# Editing a nanobody against an Amphi-Trp domain-containing protein

The target was an Amphi-Trp domain-containing protein from a SAR202 cluster bacterium.

Target sequence: MNTSDSNEKSKVDSEFQKYSLVGSPFKDQLKELDRLIEKTKSGTNIQIETDQENLIAIAPMKAMQGKLKCSISKSETNNWLLKLKIN

Starting nanobody, numbered sequentially along the chain: EVQLQASGGGFVQPGGSLRLSCAASGATSGPYVMGWFRQAPGKEREFVSAISWSERYPHYYADSVKGRFTISRDNSKNTVYLQMNSLRAEDTATYYCAWVPIGIDEDAPNYWGQGTQVTVSS

Here is the predicted structure of the unmutated complex.
């Protein structure tokens, strides 16, 4: 049932736990990114929305160091989406 | 597909300097991050430095190399450089450059170069 999907409206996203850092200062977003990277290493796929382009420049390198995959795309609200998962 | 060619490694005495280069070719259009990692024998690969596609953003350095290493870029050649000054024995490692494409929502690969050896020894 692909659509048990919808009570999991986030079901398309159910393999990723979603976090938003929008509005937080860059330094706080960096700290949270580090925490979420550690959480991803524990087996949880993580999606992060950020309004900080600086975070987009750093996150891929931190993920690569941790042997994680990091993919980055634009959100519908013109923010950035980071998706982290085990490689 | 991106190909990375790292060069500039060698043997140097403590206190010496080396300049590494990493040239990127292939599908290199669009936003990206490039950087350097290193791996010493028996140790895990560690982050050294990174630079983004935008001149707006500061360069990033691991604490162990701040003040001694400088990352820079030549946009006309898609080449990133790592100037390494005041080298110490602990900087001995294979240095790898990396390329990360930005703006892709699927399992786009990250790219690694083959590495170049830096040996700091008296």
């Amino acid at each position: 049932m692909n659509t048990s999907d919808s009570n999991e409206k986030s079901k398309v996203d159910s393999e990723f736990q979603k976090y938003s850092l929008v509005g937080s200062p860059f330094k706080d977003q960096l700290k949270e990114l580090d925490r979420l990277i550690e959480k991803t290493k524990s087996g949880t796929n993580i999606q992060i929305e950020t309004d900080q382009e600086n975070l987009i420049a750093i996150a891929p390198m931190k993920a690569m160091q941790g042997k994680l995959k990091c993919s980055i795309s634009k959100s519908e609200t013109n923010n950035w989406l980071l998706k982290l998962k085990i490689n | 597909e991106v190909q990375l060619q790292a060069s500039g490694g060698g043997f140097v005495q403590p206190g010496g300097s080396l300049r590494l280069s990493c040239a990127a070719s292939g599908a290199t259009s669009g936003p990206y991050v490039m950087g350097w990692f290193r791996q010493a024998p028996g140790k895990e690969r560690e982050f050294v430095s990174a630079i983004s596609w935008s001149e707006r953003y500061p360069h990033y350095y691991a604490d162990s190399v701040k003040g001694r290493f400088t990352i820079s870029r030549d946009n006309s050649k898609n080449t990133v450089y790592l100037q390494m000054n005041s080298l110490r024995a602990e900087d001995t490692a294979t240095y790898y450059c990396a390329w990360v494409p930005i703006g892709i929502d699927e399992d786009a690969p990250n790219y690694w170069g083959q590495g170049t050896q830096v040996t700091v020894s008296s």

Every structure and binding effect described here was computed rather than measured.

## Round 1: V33A + V100I

V33A + V100I, in CDR1 and CDR3, lowered predicted affinity relative to the starting design. Binder V33 had rested against target A57 and M61, and binder V100 against target P60. The variant could not be placed reliably on the target, and neither edit could be blamed alone.

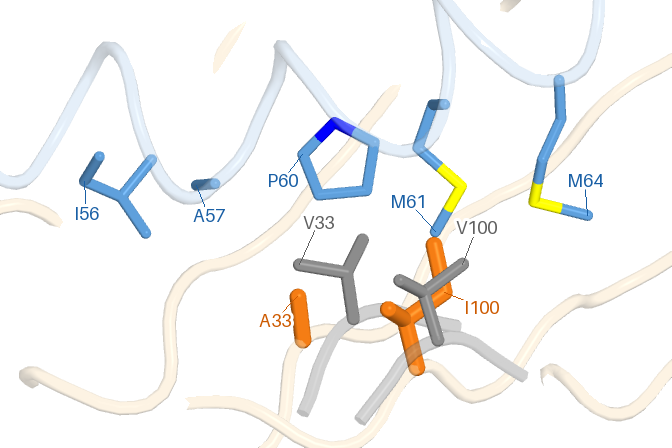
V33A + V100I near target A57, P60 and M61, with old side chains gray, new ones orange and target residues blue. Throughout, dashed lines are the polar contacts of just the one model drawn; the text follows the consensus of the predictions, so the two can differ.

## Round 2: N110M

Predicted binding was weaker with N110M in CDR3. The asparagine had lain against target M64. Methionine might seem a natural partner for that nonpolar side chain, but no dependable complex emerged to explain the loss.

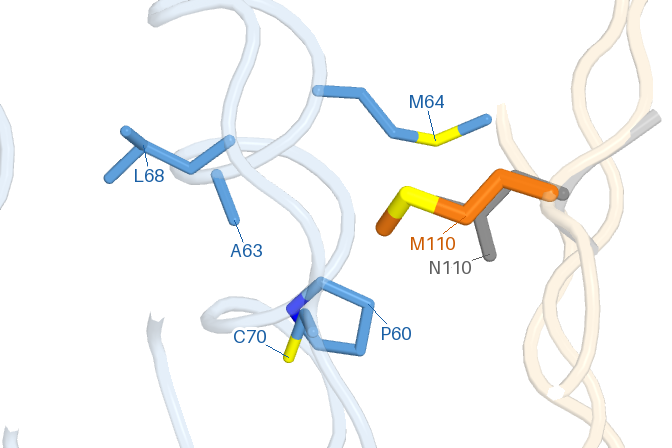
N110M beside target P60, M64 and L68.

## Round 3: R56F

R56F in CDR2 left predicted affinity about the same and was not kept. Arginine had only grazed target E53, and phenylalanine found no lasting partner. Binder Y57 lost its hydrogen bond to target E53, suggesting that this bond contributed little.

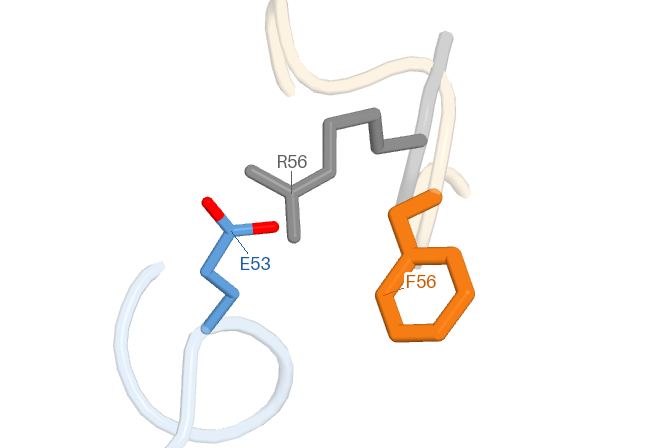
R56F near target E53, with the old binder laid onto the new pose.

## Round 4: I102L

I102L in CDR3 made no appreciable difference to predicted binding and was set aside. Isoleucine had touched target I56, I72 and W80, whereas leucine met P60 and I72. This hydrophobic patch apparently accepted either isomer.

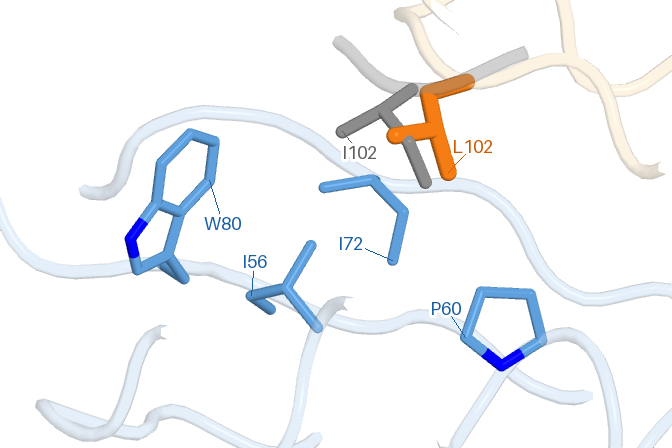
I102L among target I56, P60, I72 and W80.

## Round 5: G35K + I102L

Predicted affinity fell sharply with G35K + I102L, and the complex became uncertain. Since I102L alone had been neutral, suspicion fell on G35K in CDR1. The glycine had just reached target M61, so a long, charged lysine probably fitted poorly against that nonpolar surface.

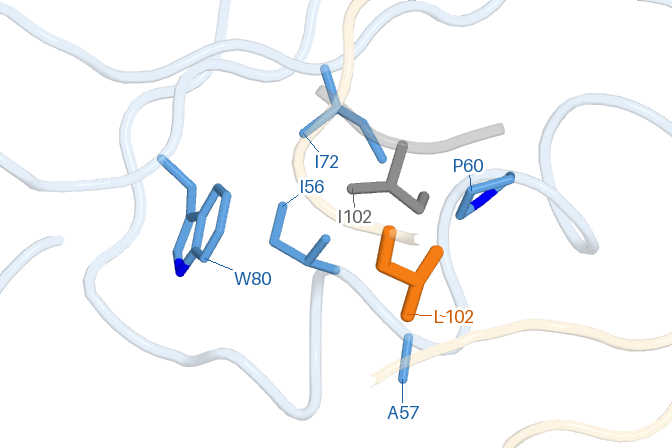
I102L near target I56, P60, I72 and W80.

## Round 6: W53S

With W53S in CDR2, predicted binding held roughly steady, and the edit was not adopted. Tryptophan had leaned on target E53, while serine made no stable contact. Binder Y57 also left target E53 and N54, but new contacts, including binder Y60 with target F26, may have compensated.

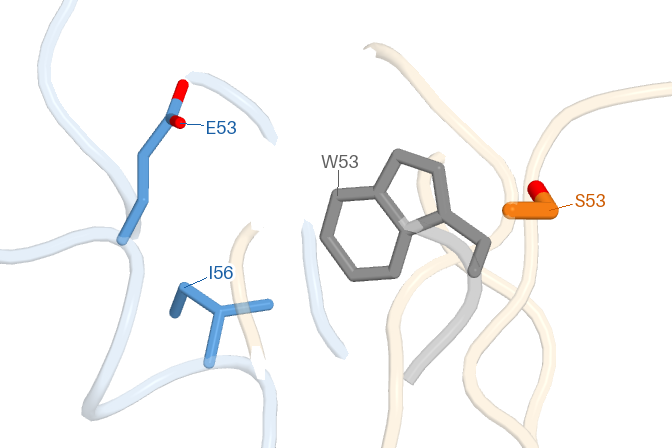
W53S beside target E53 and I56.

## Round 7: P58A

P58A in CDR2 left predicted affinity essentially unchanged, so proline stayed. Both residues merely brushed target N54. Binder Y57 again lost its contacts, while binder R45 and E106 gained backbone hydrogen bonds to target Q65 and K69, respectively, perhaps an even exchange.

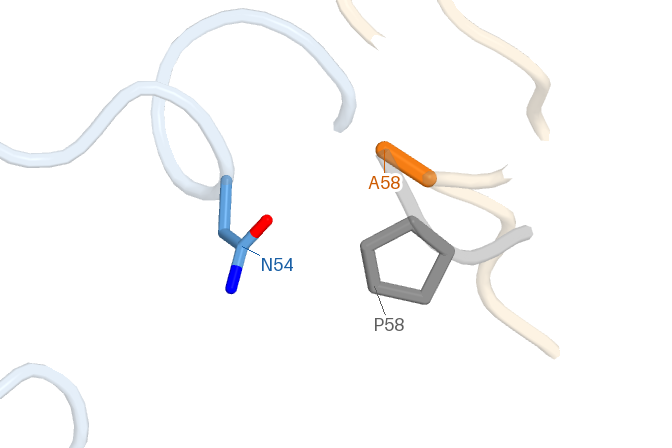
P58A near target N54, with the old binder superimposed on the new pose.

## Round 8: V33T + A50R

V33T + A50R made predicted binding much weaker. Binder V33 had contacted target A57 and M61, and A50 in CDR2 had lightly touched that same methionine. No reliable arrangement was found for the variant. A bulky, charged arginine beside target M61 was a plausible cause, though it was not tested alone.

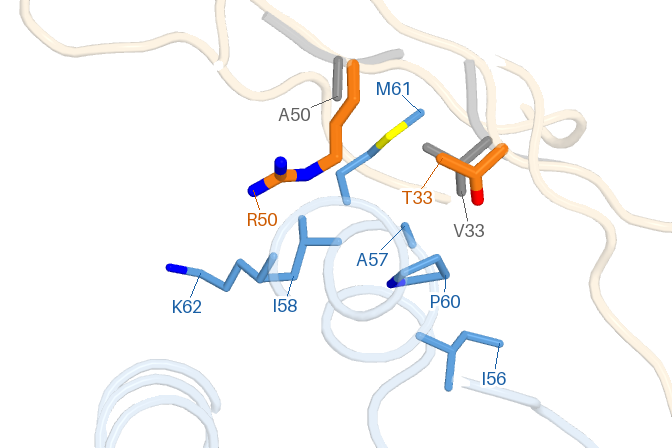
V33T + A50R near target A57, I58, P60 and M61.

## Round 9: V100I + G103R

Predicted affinity fell with V100I + G103R in CDR3. Binder V100 had met target P60, and binder G103 had shared a backbone hydrogen bond with target I72. Added bulk or the loss of glycine's flexibility could have disturbed the loop, but the modelled complex was too uncertain to tell.

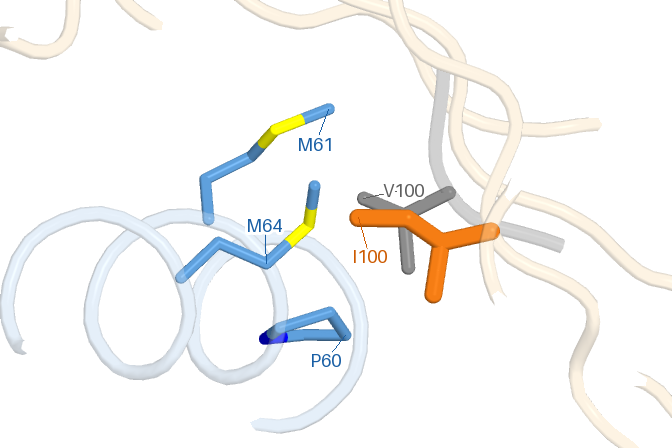
V100I beside target P60, M61 and M64.

## Round 10: V100M + D107E

V100M + D107E in CDR3 weakened predicted binding and left the binder's placement unresolved. Previously, V100 had sat against target P60, while D107 had skimmed target K69 and K85. Every variant enlarging binder position 100 had fared worse, suggesting limited room, although each carried a second edit.

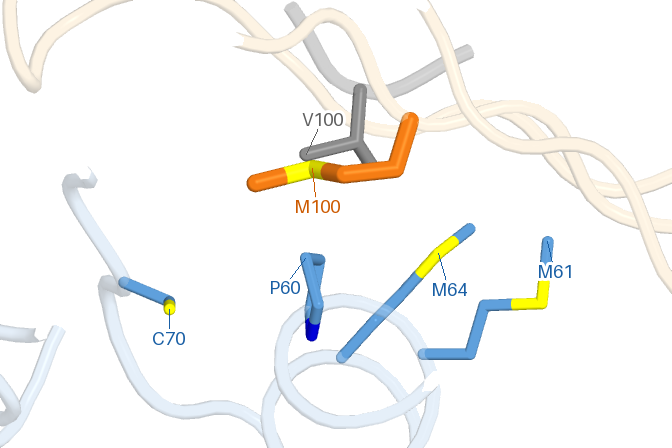
V100M near target P60, M61, M64 and C70.

## Round 11: Y57H + D107E

Y57H + D107E had little effect on predicted affinity, and the starting nanobody remained the best design so far. In CDR2, histidine still touched target E53 but lacked tyrosine's hydrogen bond to it and its contact with target N54. Binder E107 had no consistent partner. Its tolerance here pointed toward V100M as the problem in round 10.

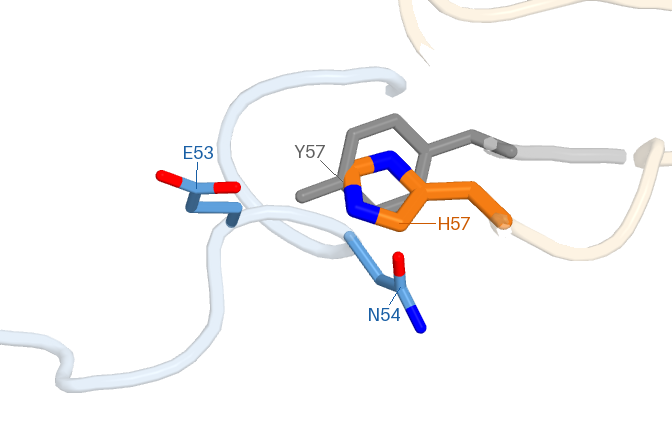
Y57H beside target E53 and N54.

## Round 12: V33T + V100T

Predicted affinity rose greatly with V33T + V100T, which became the best design so far. Binder T33 kept target M61 and exchanged A57 for P60. Binder T100 reached target M61 and M64 as well as valine's sole partner, P60. Threonine resembles valine in size but replaces a methyl with a hydroxyl, which may have allowed a better fit against the helix.

Elsewhere, binder R45 gained a backbone hydrogen bond to target Q65 and binder Y60 met target F26, while binder G103 lost its bond to target I72. This round did not separate the two edits.

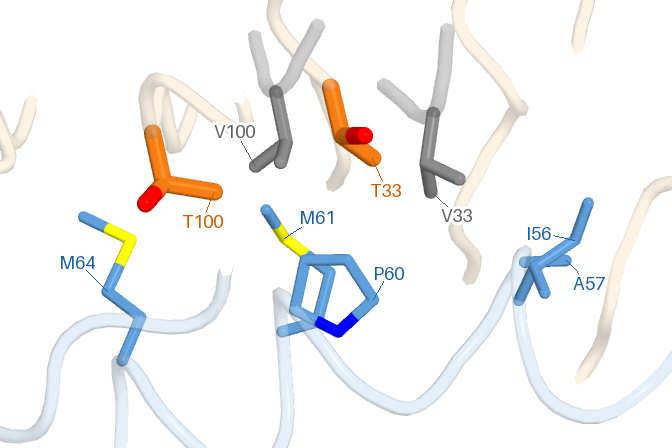
V33T + V100T against target A57, P60, M61 and M64.

## Round 13: E106L

E106L in CDR3 made predicted binding far weaker than that of the new best design. Glutamate had formed a backbone hydrogen bond to target K69. Leucine instead lay against target K69, C70, S71 and K85, and binder T100 lost target M64. An acidic residue probably suited this lysine-bearing surface better, even though leucine touched more of it.

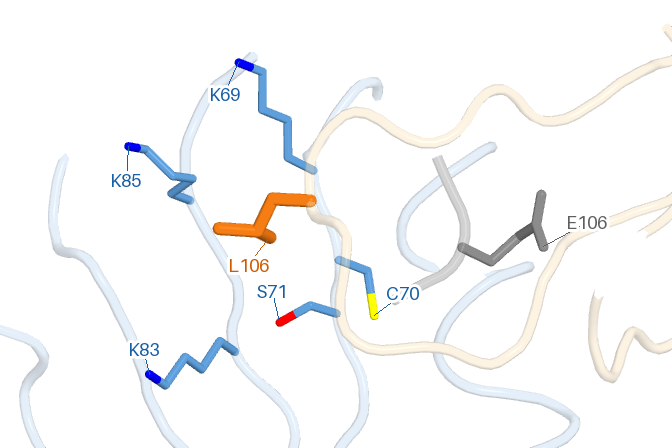
E106L near target K69, C70, S71 and K85, with the old binder laid onto the new pose.

## Round 14: Y57I

Y57I in CDR2 strengthened predicted binding and was carried forward with both threonines. In the preceding best design, tyrosine had contacted target E53, I56 and W80. Isoleucine kept the last two and traded the charged E53 for A57, while binder Y60 gained target N54 and A57. A compact aliphatic side chain seemed to match this nonpolar patch better.

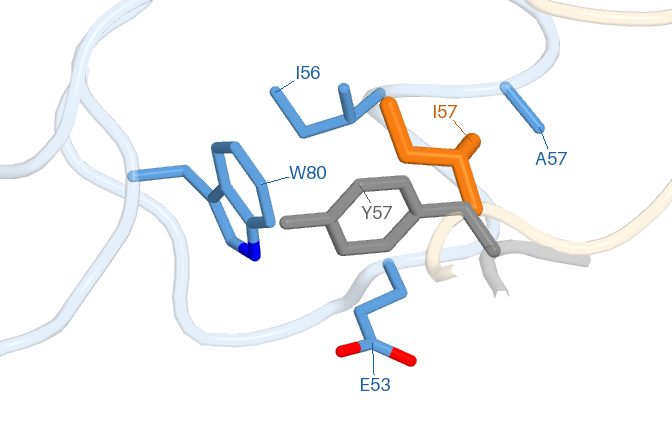
Y57I among target E53, I56, A57 and W80.

## Round 15: P58L

Predicted affinity fell steeply with P58L in CDR2. Proline had rested on target E53 and N54, whereas leucine touched E53 and A57. Binder R56 and D107 gained salt bridges to target E53 and K69, but binder T33, W53 and I57 lost target P60, I72 and I56, respectively. Alanine had been tolerated in the starting design, so leucine's bulk was a likelier cause than the loss of proline's rigidity.

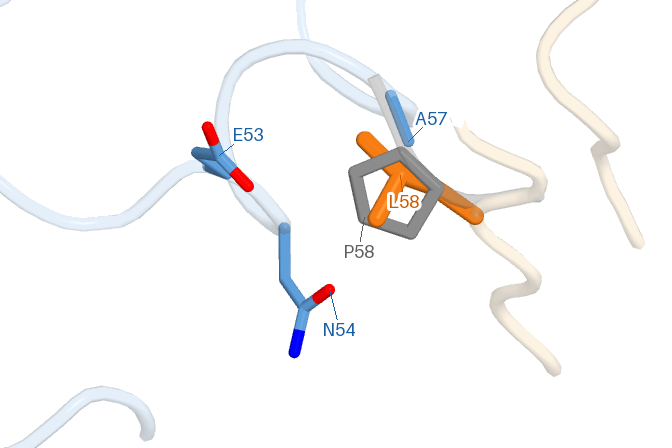
P58L beside target E53, N54 and A57.

## Round 16: T100V

The reversion T100V left predicted binding much weaker. Valine retained target P60 but lost M61 and M64, the binder shifted, and its R45 lost the bond to target Q65. This single edit isolated the importance of T100 in this design. The hydroxyl presumably mattered, although no hydrogen bond from it to the target was seen.

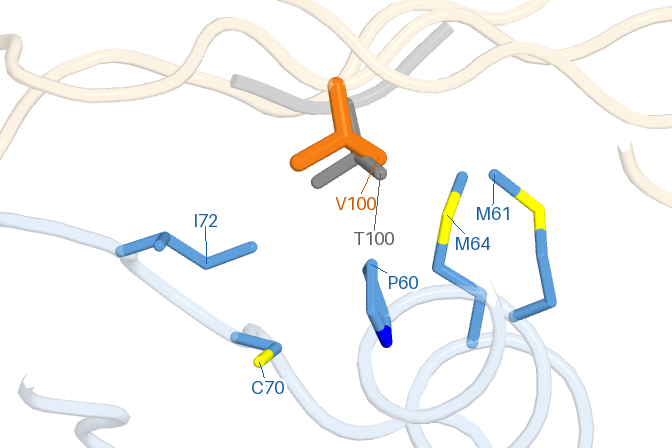
T100V near target P60, M61 and M64, with the old binder superimposed on the new pose.

## Round 17: D107E + A108S

D107E + A108S in CDR3 lowered predicted affinity. Glutamate engaged target K69 more fully than aspartate had, and serine formed a backbone hydrogen bond with target C70, where alanine had lacked a partner. However, the binder moved, and its T33 and F47 lost target P60 and M61, respectively. The local gains apparently did not repay those losses.

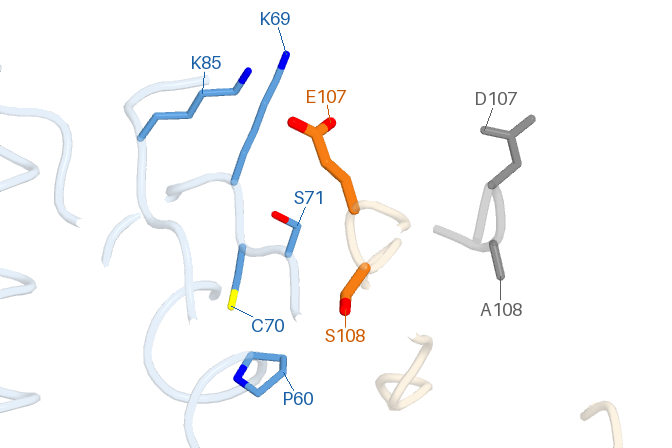
D107E + A108S near target K69, C70 and K85, with the old binder laid onto the new pose.

## Round 18: G35F + G103V

Predicted binding was far weaker with G35F + G103V. In CDR1, phenylalanine pressed against target M61, which glycine had scarcely reached. In CDR3, valine lost the backbone hydrogen bond that G103 by then made with target C70 and only grazed I72. The binder shifted, pulling its T33 off target P60 and M61. Either larger side chain could have displaced it.

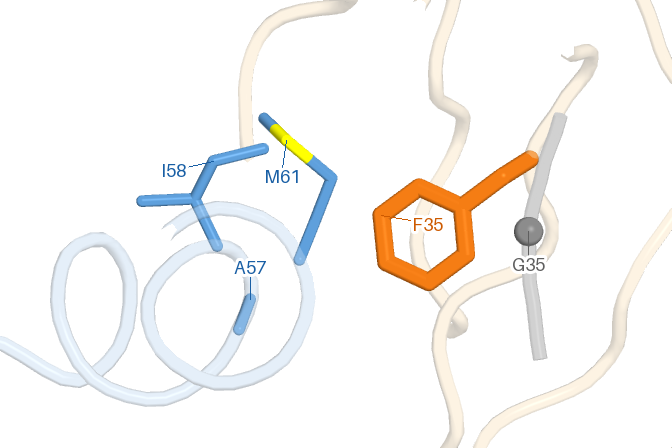
G35F beside target A57, I58 and M61.

## The final design: V33T + Y57I + V100T

The best design overall combined the edits of rounds 12 and 14. Its predicted binding was much stronger than that of the starting nanobody, and its interface was modelled with confidence.

Final sequence: EVQLQASGGGFVQPGGSLRLSCAASGATSGPYTMGWFRQAPGKEREFVSAISWSERIPHYYADSVKGRFTISRDNSKNTVYLQMNSLRAEDTATYYCAWTPIGIDEDAPNYWGQGTQVTVSS

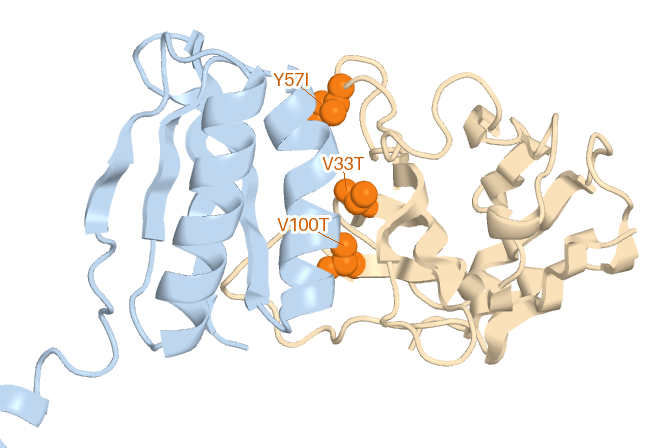
The final complex, with the target pale blue, the binder pale orange and the side chains of V33T + Y57I + V100T as orange spheres.

The predictions favored a close fit around target P60, M61 and M64. Binder T33 and T100 sat there, surrounded by F37, F47, A98, N110 and W112, and the evidence for threonine was direct only at position 100. Aliphatic side chains suited the neighboring patches, with binder I57 on target I56, A57 and W80, and binder I102 on target P60 and I72. The binder's aromatic Y60 covered target F26 and I58, while its R45, G103 and E106 made backbone hydrogen bonds to target Q65, C70 and K69, respectively.

The predictions disfavored leucine at binder positions 58 and 106, methionine at 110 and a return to valine at 100. Larger residues at 35, 50, 100 and 103 also looked unfavorable, though only in paired edits. New salt bridges or hydrogen bonds did not raise predicted affinity when the binder lost contacts on the target's central helical patch.